The site on GpW protein poses a mixed chemical problem: its mostly helical surface sets small alanines and branched hydrocarbon side chains among glutamines and arginines. An antibody Fv must cover the nonpolar patches while accommodating polar groups that are costly to take out of water.

Target sequence: MAYTAADLARIQSAIAKGELEVQYADRKVRYRSIAELREAQTEIVRALDRANPRSRVFRLRHGGKGVR

Starting Fv: VH: QLQLQESGPGLVKPSETLTLTCTVSGGSISSGLNNWVWIRQPPGKGLEWIGHIFLPEYTNYNPSLKSRVTVSVDTSKNQFSLKLNSVAATDTALYYCARGKIGVGGITDVIWGQGTLVTVSS VL: QSALTQPASVSGSPGQSITISCTGTSSYFGDGYSISWYQQHPGKAPELMIYKASERPSGVSDRFSGSKSGNTASLTISGLQAEDEADYYCSSSFLIGPWVFGGGTKLTVL

Predicted structure:
């Protein structure tokens, strides 16, 4: 699932307000708890970090050439 | 290496609007996950967060300043700006821009500009 | 004025360890909040020393360590050196949400 920077802002706003429902760009999601919201927020940050060109280059190097 | 530099007037009259600009070099203001932040420090006193923008348009402001402050970005110039309306002597401070890098679990790096002194004097 | 409370000053002798505290409410120390520590020498911009309560940026000496317990964060400087004399600020933030700073602590090395 592709996330945008705006989605991070949306979930941050929901967490700040104590709201369990987040309207993302392509769907609405209802969470069971604030803990689940925070887990989702972490996943969004990880997904956005994986889109970082520097991170993707290192992943390809691990897969093809090894770490060294 | 990302570098930030503040620019703007050193002297502003009471009741006028203070406008400061932060020029970003060594990287694009549009790339990555970053808070673009304004912080000030009155002479001899502590640091005070003014506000920041997370692109494209998510802003947060210090509640004590919210009615007077706007933070904005000009991506074509690789700059972000602070506008503080209706300044008073208590707004005299060293003003810093900063970049807070967002990672898993929180802010993972912060780079500061050198600071620019703004004096509000009648 | 500060949402986070720090001692106004601390002092130590070269070679000693010192600890600076930063205390807030649960609103600034709960899950998702990130505690940072900054060092500021006179006339200079602040510099990040600790992020996420206990992590060091690249280039920061391992003499600097951070921890958090309950609503208190601590910065510990071991092997105190003259150049550690500076002002130290804690900060709390929640990703793209608001930032708050402590009032600052002046460290004197005697």
């Amino acid at each position: 699932m592709a996330y945008t920077a705006a989605d991070l802002a949306r979930i941050q706003s929901a967490i700040a307000k104590g709201e369990l429902e987040v309207q993302y760009a392509d769907r609405k999601v209802r969470y069971r708890s604030i803990a689940e919201l925070r887990e989702a927020q972490t996943e969004i940050v990880r997904a956005l970090d994986r889109a970082n060109p520097r991170s993707r280059v290192f992943r390809l190097r691990h897969g093809g050439k090894g770490v060294r | 290496q990302l570098q930030l530099q503040e620019s703007g007037p050193g002297l502003v009259k009471p009741s006028e609007t203070l406008t400061l600009t932060c020029t970003v070099s060594g990287g694009s203001i549009s790339s990555g996950l970053n808070n673009w932040v304004w912080i000030r420090q009155p002479p001899g006193k502590g640091l005070e967060w003014i506000g920041h923008i997370f692109l494209p348009e998510y802003t947060n402001y210090n509640p004590s300043l919210k009615s007077r402050v706007t933070v904005s970005v000009d991506t074509s110039k690789n700059q972000f700006s602070l506008k503080l309306n209706s300044v008073a002597a208590t707004d005299t401070a060293l003003y810093y821009c900063a970049r807070g890098k967002i990672g898993v679990g929180g802010i993972t790096d912060v780079i500061w500009g050198q600071g620019t002194l703004v004096t509000v004097s009648s | 004025q500060s949402a986070l409370t720090q001692p106004a000053s601390v002092s130590g002798s070269p070679g000693q360890s010192i600890t600076i505290s930063c205390t807030g409410t649960s609103s600034y120390f709960g899950d998702g909040y990130s505690i940072s520590w900054y060092q500021q020498h006179p006339g200079k911009a602040p510099e990040l020393m600790i992020y996420k309560a206990s992590e060091r940026p690249s280039g920061v000496s391992d003499r600097f360590s951070g921890s958090k317990s309950g609503n208190t964060a601590s910065l510990t400087i071991s092997g105190l050196q003259a150049e550690d004399e500076a002002d130290y600020y804690c900060s709390s933030s929640f990703l793209i949400g608001p930032w708050v700073f402590g009032g600052g602590t002046k460290l004197t090395v005697l």

Numbering is sequential along each chain. All structures and effects on binding described here are computed, and none has been tested by experiment. Each design is made from the template, the best design so far.

## Design 1

Light-chain p.Phe94Lys underperforms the starting template in silico. In CDR-L3, Phe94 lies against target Gln12, Ile15 and Arg38, with a backbone hydrogen bond to Gln12. The variant cannot be placed reliably, but a positive charge near target Arg38 is a plausible liability.

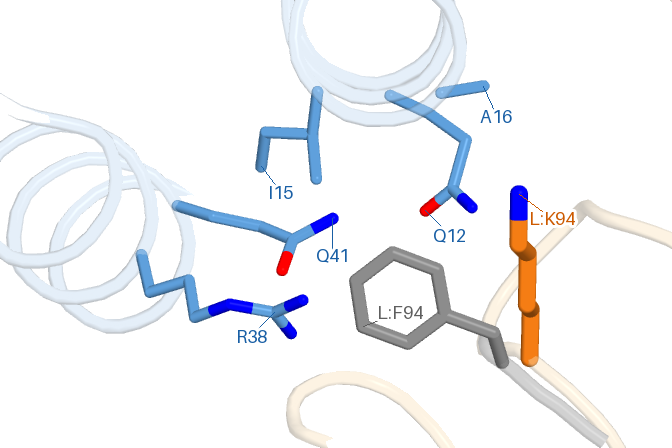
Light-chain p.Phe94Lys is overlaid on the template pose, with the old side chain gray, the new one orange, and target Gln12, Ile15 and Arg38 blue. Here and below, any dashes link polar atoms that lie close in one sampled model; some don't hold up in repeat predictions, and the text doesn't count them.

## Design 2

Together, light-chain p.Phe94His and p.Gly97Ser are predicted to destabilize the complex. Histidine offers target Ile15 a more polar ring, while serine replaces a glycine that only grazes target Gln12. The new pose is uncertain, and the two effects cannot be separated.

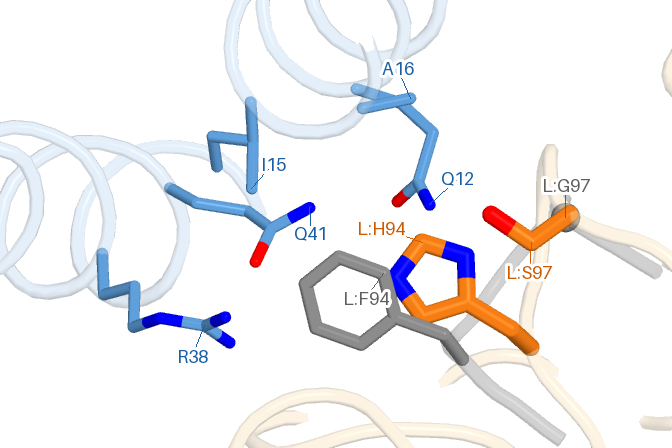
Light-chain p.Phe94His and p.Gly97Ser are overlaid on the template pose near target Gln12, Ile15 and Arg38.

## Design 3

Light-chain p.Phe94Leu outperforms the template in silico and is carried forward. Of phenylalanine's contacts, leucine keeps only the packing against target Gln12. However, light-chain Leu95 gains a backbone hydrogen bond to that glutamine, and heavy-chain Tyr58 reaches target Ala5 and Ala6, although heavy-chain Phe54 leaves target Leu8. The smaller nonpolar residue may let the whole Fv settle more favorably.

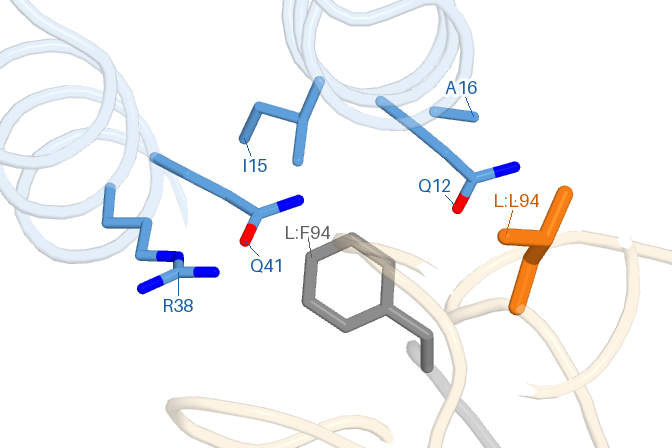
Light-chain p.Phe94Leu appears with target Gln12, Ile15 and Arg38.

## Design 4

Light-chain p.Leu94His is predicted to destabilize the complex. No dependable pose shows what becomes of leucine's contact with target Gln12. Taken with the lysine result, this suggests that the position prefers a nonpolar side chain.

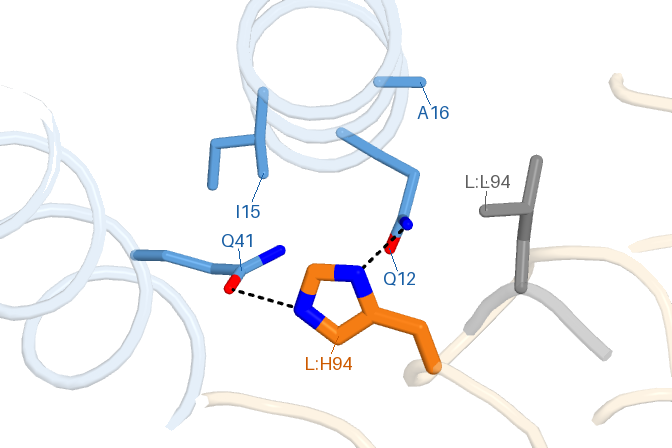
Light-chain p.Leu94His is shown beside target Gln12, Ile15 and Ala16.

## Design 5

With heavy-chain p.Leu33Thr and light-chain p.Leu94Thr, the design underperforms by a wide margin in silico. The heavy-chain leucine, in CDR-H1, covers target Val45 and Leu48; the light-chain leucine meets target Gln12. Shorter, polar threonines probably cover these surfaces poorly, though the pose is unresolved and neither is tested alone.

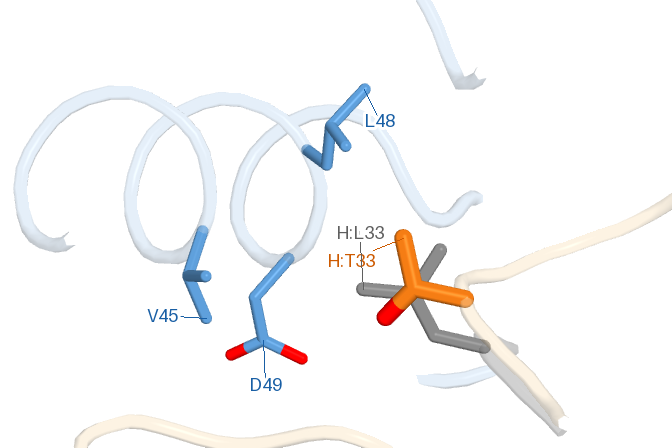
Heavy-chain p.Leu33Thr appears with target Val45, Leu48 and Asp49.

## Design 6

Heavy-chain p.Gly100Ala underperforms in silico. Neither residue at this CDR-H3 position touches the target consistently. Elsewhere, light-chain Leu94 loses target Gln12 while other residues gain packing on target Leu8, Gln12 and Arg38. These contacts do not explain the result; the loop may need glycine's flexibility.

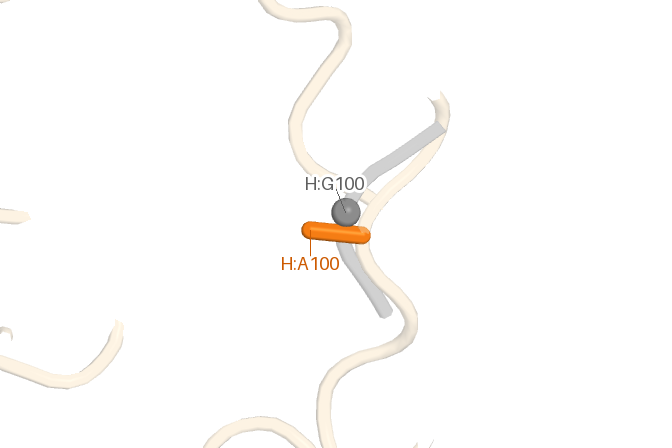
Heavy-chain p.Gly100Ala has no target residue near enough to draw.

## Design 7

Pairing heavy-chain p.Phe54Ile with light-chain p.Ile96Ala leaves predicted stability essentially unchanged, so the template stays. The CDR-H2 isoleucine still meets target Ala5. The CDR-L3 alanine retains packing on target Leu8 and Ala9 and the backbone hydrogen bond to Gln12, suggesting that these contacts need little bulk.

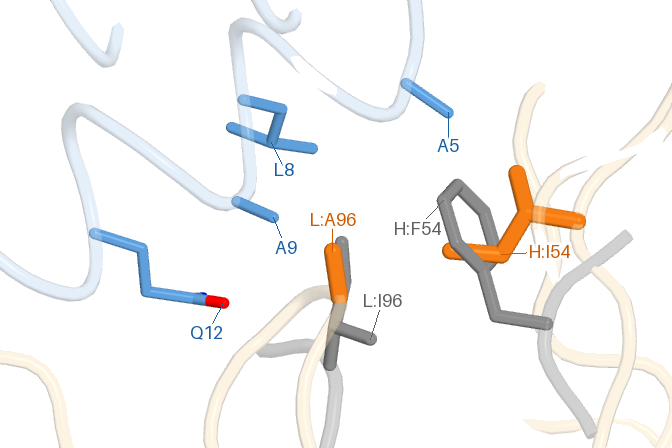
Light-chain p.Ile96Ala and heavy-chain p.Phe54Ile appear with target Ala5, Leu8, Ala9 and Gln12.

## Design 8

Heavy-chain p.Phe54Leu and light-chain p.Gly32Phe are jointly predicted to stabilize the complex, and both enter the template. Where the CDR-L1 glycine only brushes target Ile15, phenylalanine spreads across Ile15, Ile34, Leu37 and Arg38. Heavy-chain Leu54 merely skims target Ala5 and Leu8, and light-chain Leu94 shifts from target Gln12 to Ala16. The newly covered hydrophobic patch is a plausible explanation, although neither replacement is isolated.

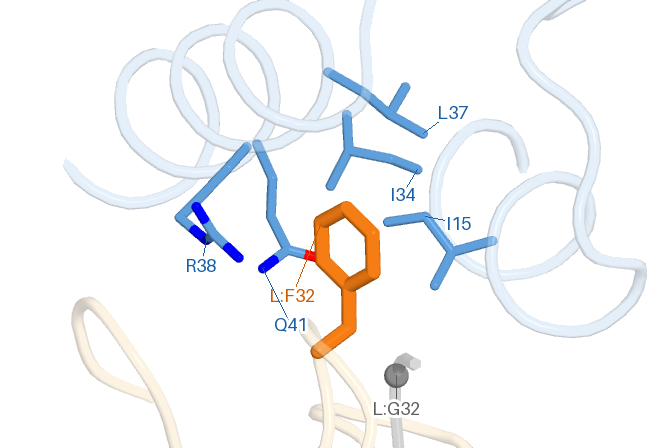
Light-chain p.Gly32Phe is shown with target Ile15, Ile34, Leu37 and Arg38.

## Design 9

Light-chain p.Leu95Gln is predicted to destabilize the complex strongly. Glutamine keeps the backbone hydrogen bond to target Gln12 but trades packing on target Gln12 and Gln41 for a hydrogen bond to Gln41. Heavy-chain contacts with target Ala5, Ala6 and Leu8 also thin out. The new bond apparently cannot repay the lost packing and the cost of desolvating an amide.

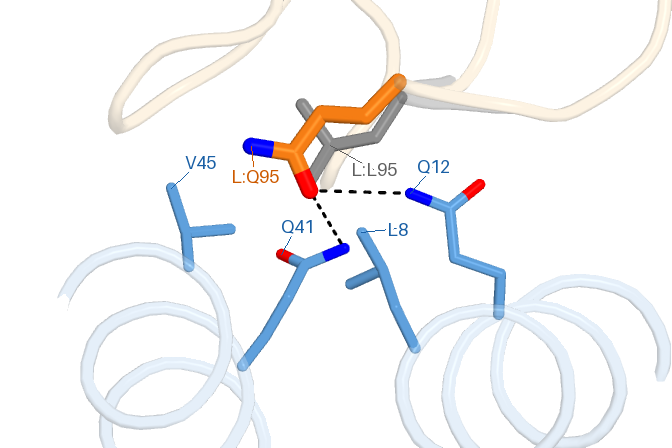
Light-chain p.Leu95Gln appears beside target Gln12 and Gln41.

## Design 10

The combination of light-chain p.Phe32Glu and p.Leu94Met greatly underperforms in silico. Glutamate forms a salt bridge with target Arg38 but gives up the ring's broad packing, while methionine meets target Gln12 instead of Ala16. An ion pair may be poor compensation for hydrophobic burial, though methionine could share the blame.

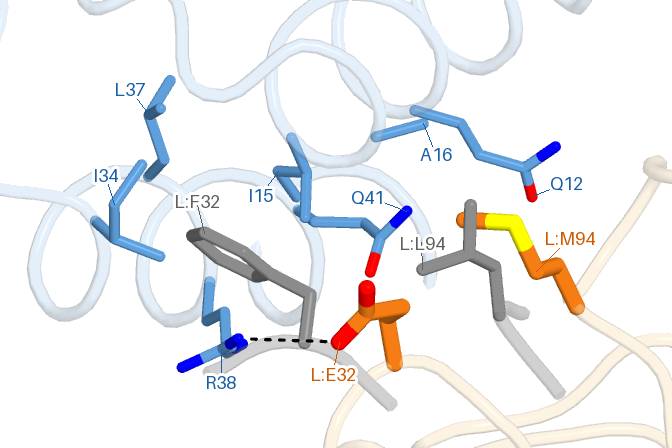
Light-chain p.Phe32Glu and p.Leu94Met appear with target Gln12, Ala16, Ile34 and Arg38.

## Design 11

Heavy-chain p.Tyr58Trp with light-chain p.Asp31Trp underperforms in silico. Heavy-chain Trp58 keeps target Ala9 but loses Ala5 and Ala6. Light-chain Trp31 adds target Ile15 and forfeits the salt bridge to Arg38, while neighboring Phe32 loses target Ile34, Leu37 and Arg38. The adjacent rings may be competing for one patch.

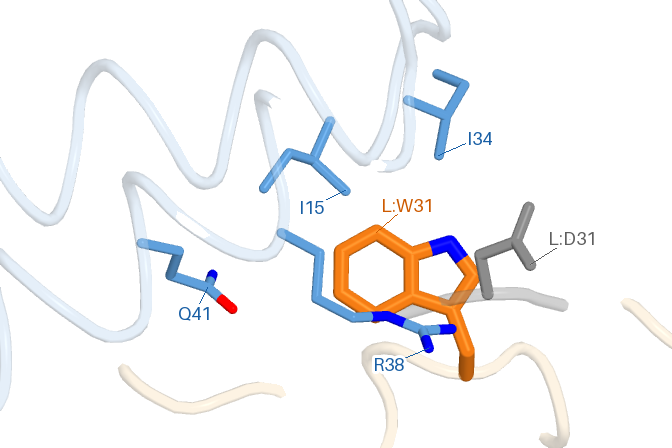
Light-chain p.Asp31Trp is shown with target Ile15, Ile34 and Arg38.

## Design 12

Heavy-chain p.Tyr58Phe and p.Gly103Ser, combined with light-chain p.Leu94Ile, are predicted to destabilize the complex. Phenylalanine retains target Ala5, Ala6 and Ala9; serine, like glycine, hardly reaches target Val45; and isoleucine adds target Ile15 to Ala16. With packing preserved or extended, the contacts leave the decline unexplained.

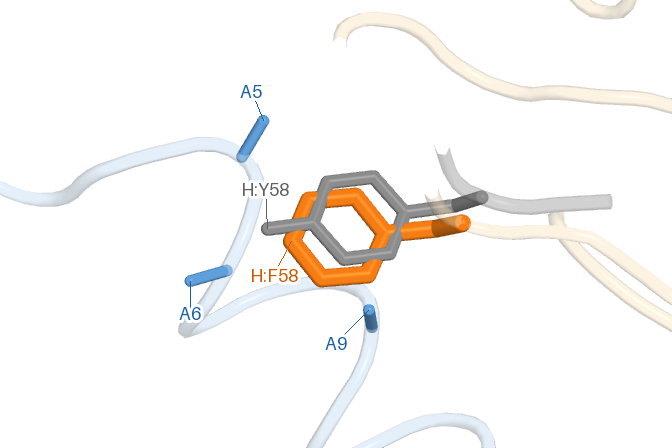
Heavy-chain p.Tyr58Phe appears beside target Ala5, Ala6 and Ala9.

## Design 13

A design carrying heavy-chain p.Val104Pro and light-chain p.Phe32Ala underperforms in silico. Proline in CDR-H3 keeps target Thr42 but loses Arg46. Alanine touches target Ile15 and Ala16 without reaching Ile34, Leu37 or Arg38. Reduced coverage at either position could be responsible.

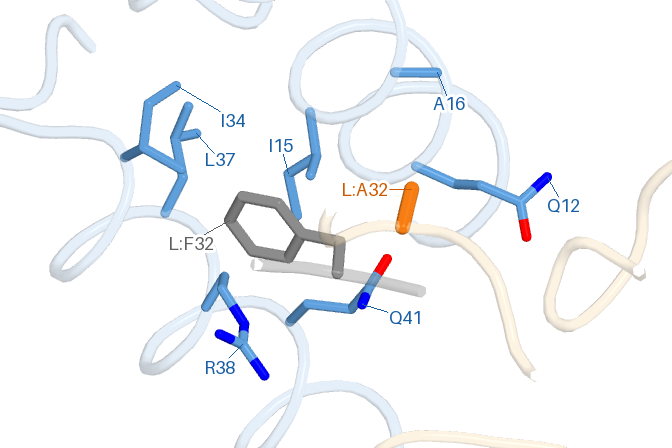
Light-chain p.Phe32Ala is shown with target Ile15, Ala16, Ile34 and Arg38.

## Design 14

Light-chain p.Asp31Pro performs about as well as the template in silico and is not retained. Proline stays against target Ile34 but loses both the packing and the salt bridge with Arg38. That ion pair therefore seems to contribute little overall.

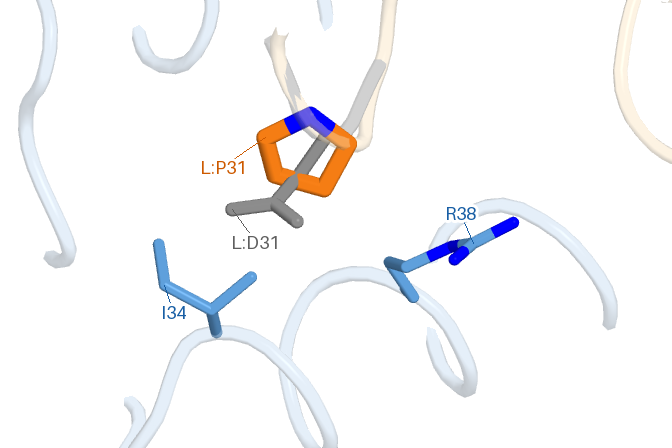
Light-chain p.Asp31Pro appears beside target Ile34 and Arg38.

## Design 15

Heavy-chain p.Gly32Leu and p.Leu54Tyr, together with light-chain p.Phe32Tyr, outperform the template in silico, and all are carried forward. Heavy-chain Leu32 preserves glycine's backbone hydrogen bond to target Asn52 and adds packing on Leu48, Ala51 and Asn52. Heavy-chain Tyr54 rests on target Ala5 and Ala9 and hydrogen-bonds to the Ala5 backbone, while adjacent Leu55 gains target Ala5 and Ala6.

Light-chain Tyr32 loses target Leu37 but keeps the ring's other contacts and bonds to the backbone of target Ile34. Both tyrosines thus combine packing with a polar anchor, although this design cannot apportion the gain.

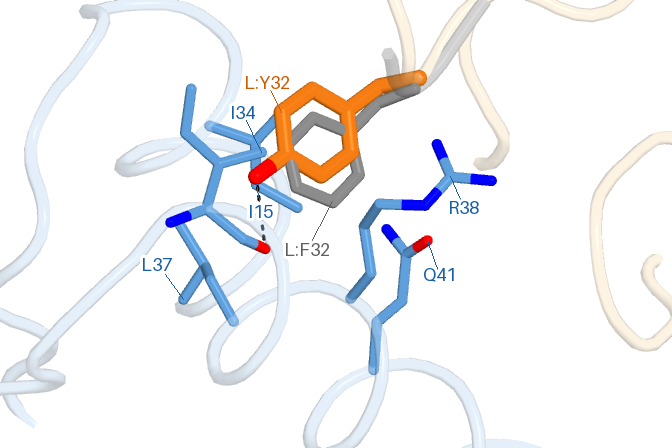
Light-chain p.Phe32Tyr is shown with target Ile15, Ile34, Leu37 and Arg38.

## Design 16

For light-chain p.Tyr32Ile plus p.Ile96Asn, the prediction is a large destabilization. Isoleucine keeps target Ile15 and Arg38 but loses both packing and hydrogen bonding at Ile34. Asparagine loses target Ala9 and the backbone hydrogen bond to Gln12. Heavy-chain packing on target Ala5, Ala6 and Ala51 also recedes, suggesting that the disturbance spreads across the interface.

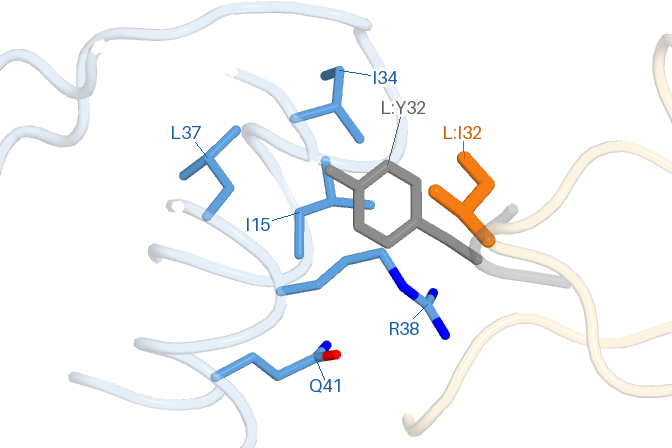
Light-chain p.Tyr32Ile appears with target Ile15, Ile34 and Arg38.

## Design 17

Heavy-chain p.Tyr54Leu underperforms sharply in silico. Leucine still touches target Ala5 but loses Ala9 and the bond to the Ala5 backbone. Heavy-chain Leu55 also leaves target Ala5 and Ala6, and light-chain Tyr32 loses its bond to target Ile34. This single reversion isolates heavy-chain Tyr54 as important in this template, perhaps because it steadies the whole pose.

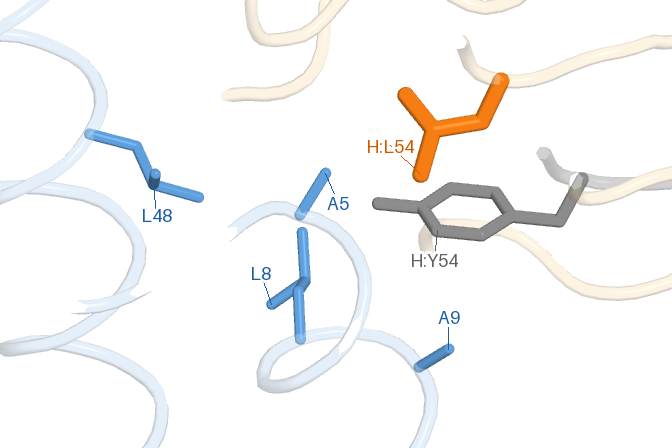
Heavy-chain p.Tyr54Leu is shown beside target Ala5, Leu8 and Ala9.

## The resulting Fv

Design 15 is the best overall and far outperforms the starting Fv in silico, though its modeled interface is only moderately certain. Relative to the start, it carries heavy-chain p.Gly32Leu and p.Phe54Tyr and light-chain p.Gly32Tyr and p.Phe94Leu.

Final Fv: VH: QLQLQESGPGLVKPSETLTLTCTVSGGSISSLLNNWVWIRQPPGKGLEWIGHIYLPEYTNYNPSLKSRVTVSVDTSKNQFSLKLNSVAATDTALYYCARGKIGVGGITDVIWGQGTLVTVSS VL: QSALTQPASVSGSPGQSITISCTGTSSYFGDYYSISWYQQHPGKAPELMIYKASERPSGVSDRFSGSKSGNTASLTISGLQAEDEADYYCSSSLLIGPWVFGGGTKLTVL

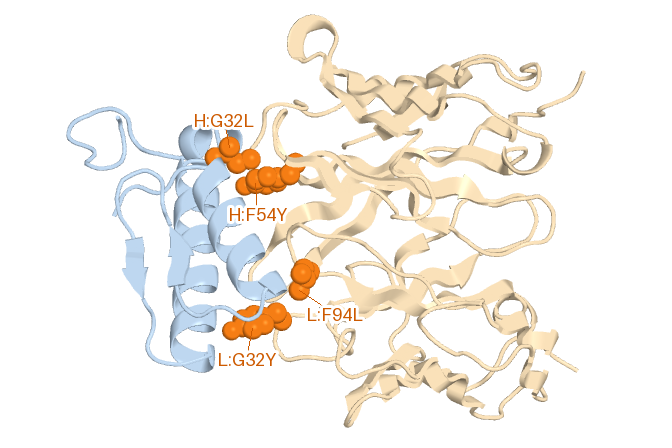
The whole complex shows the target in pale blue and the Fv in pale orange, with side chains that differ from the start as orange spheres.

The predictions favor broad nonpolar coverage, with hydrogen bonds added where packing survives. Tyrosine suits heavy-chain position 54, over target Ala5 and Ala9, and an aromatic ring suits light-chain position 32, over target Ile15, Ile34 and Arg38. At both, a hydroxyl can reach the target backbone. Leucines are favored at light-chain positions 94 and 95, even though they face target glutamines. Support for heavy-chain Leu32 and Leu33 around target Leu48, and for heavy-chain Tyr58, comes only from combined replacements.

The models also favor keeping heavy-chain Gly100, while light-chain positions 31 and 96 appear to tolerate proline and alanine, respectively. They argue against polar or charged residues at light-chain positions 94 and 95 and, less directly, against shrinking or crowding the ring at light-chain position 32. Above all, they disfavor giving up established packing for an isolated hydrogen bond or salt bridge.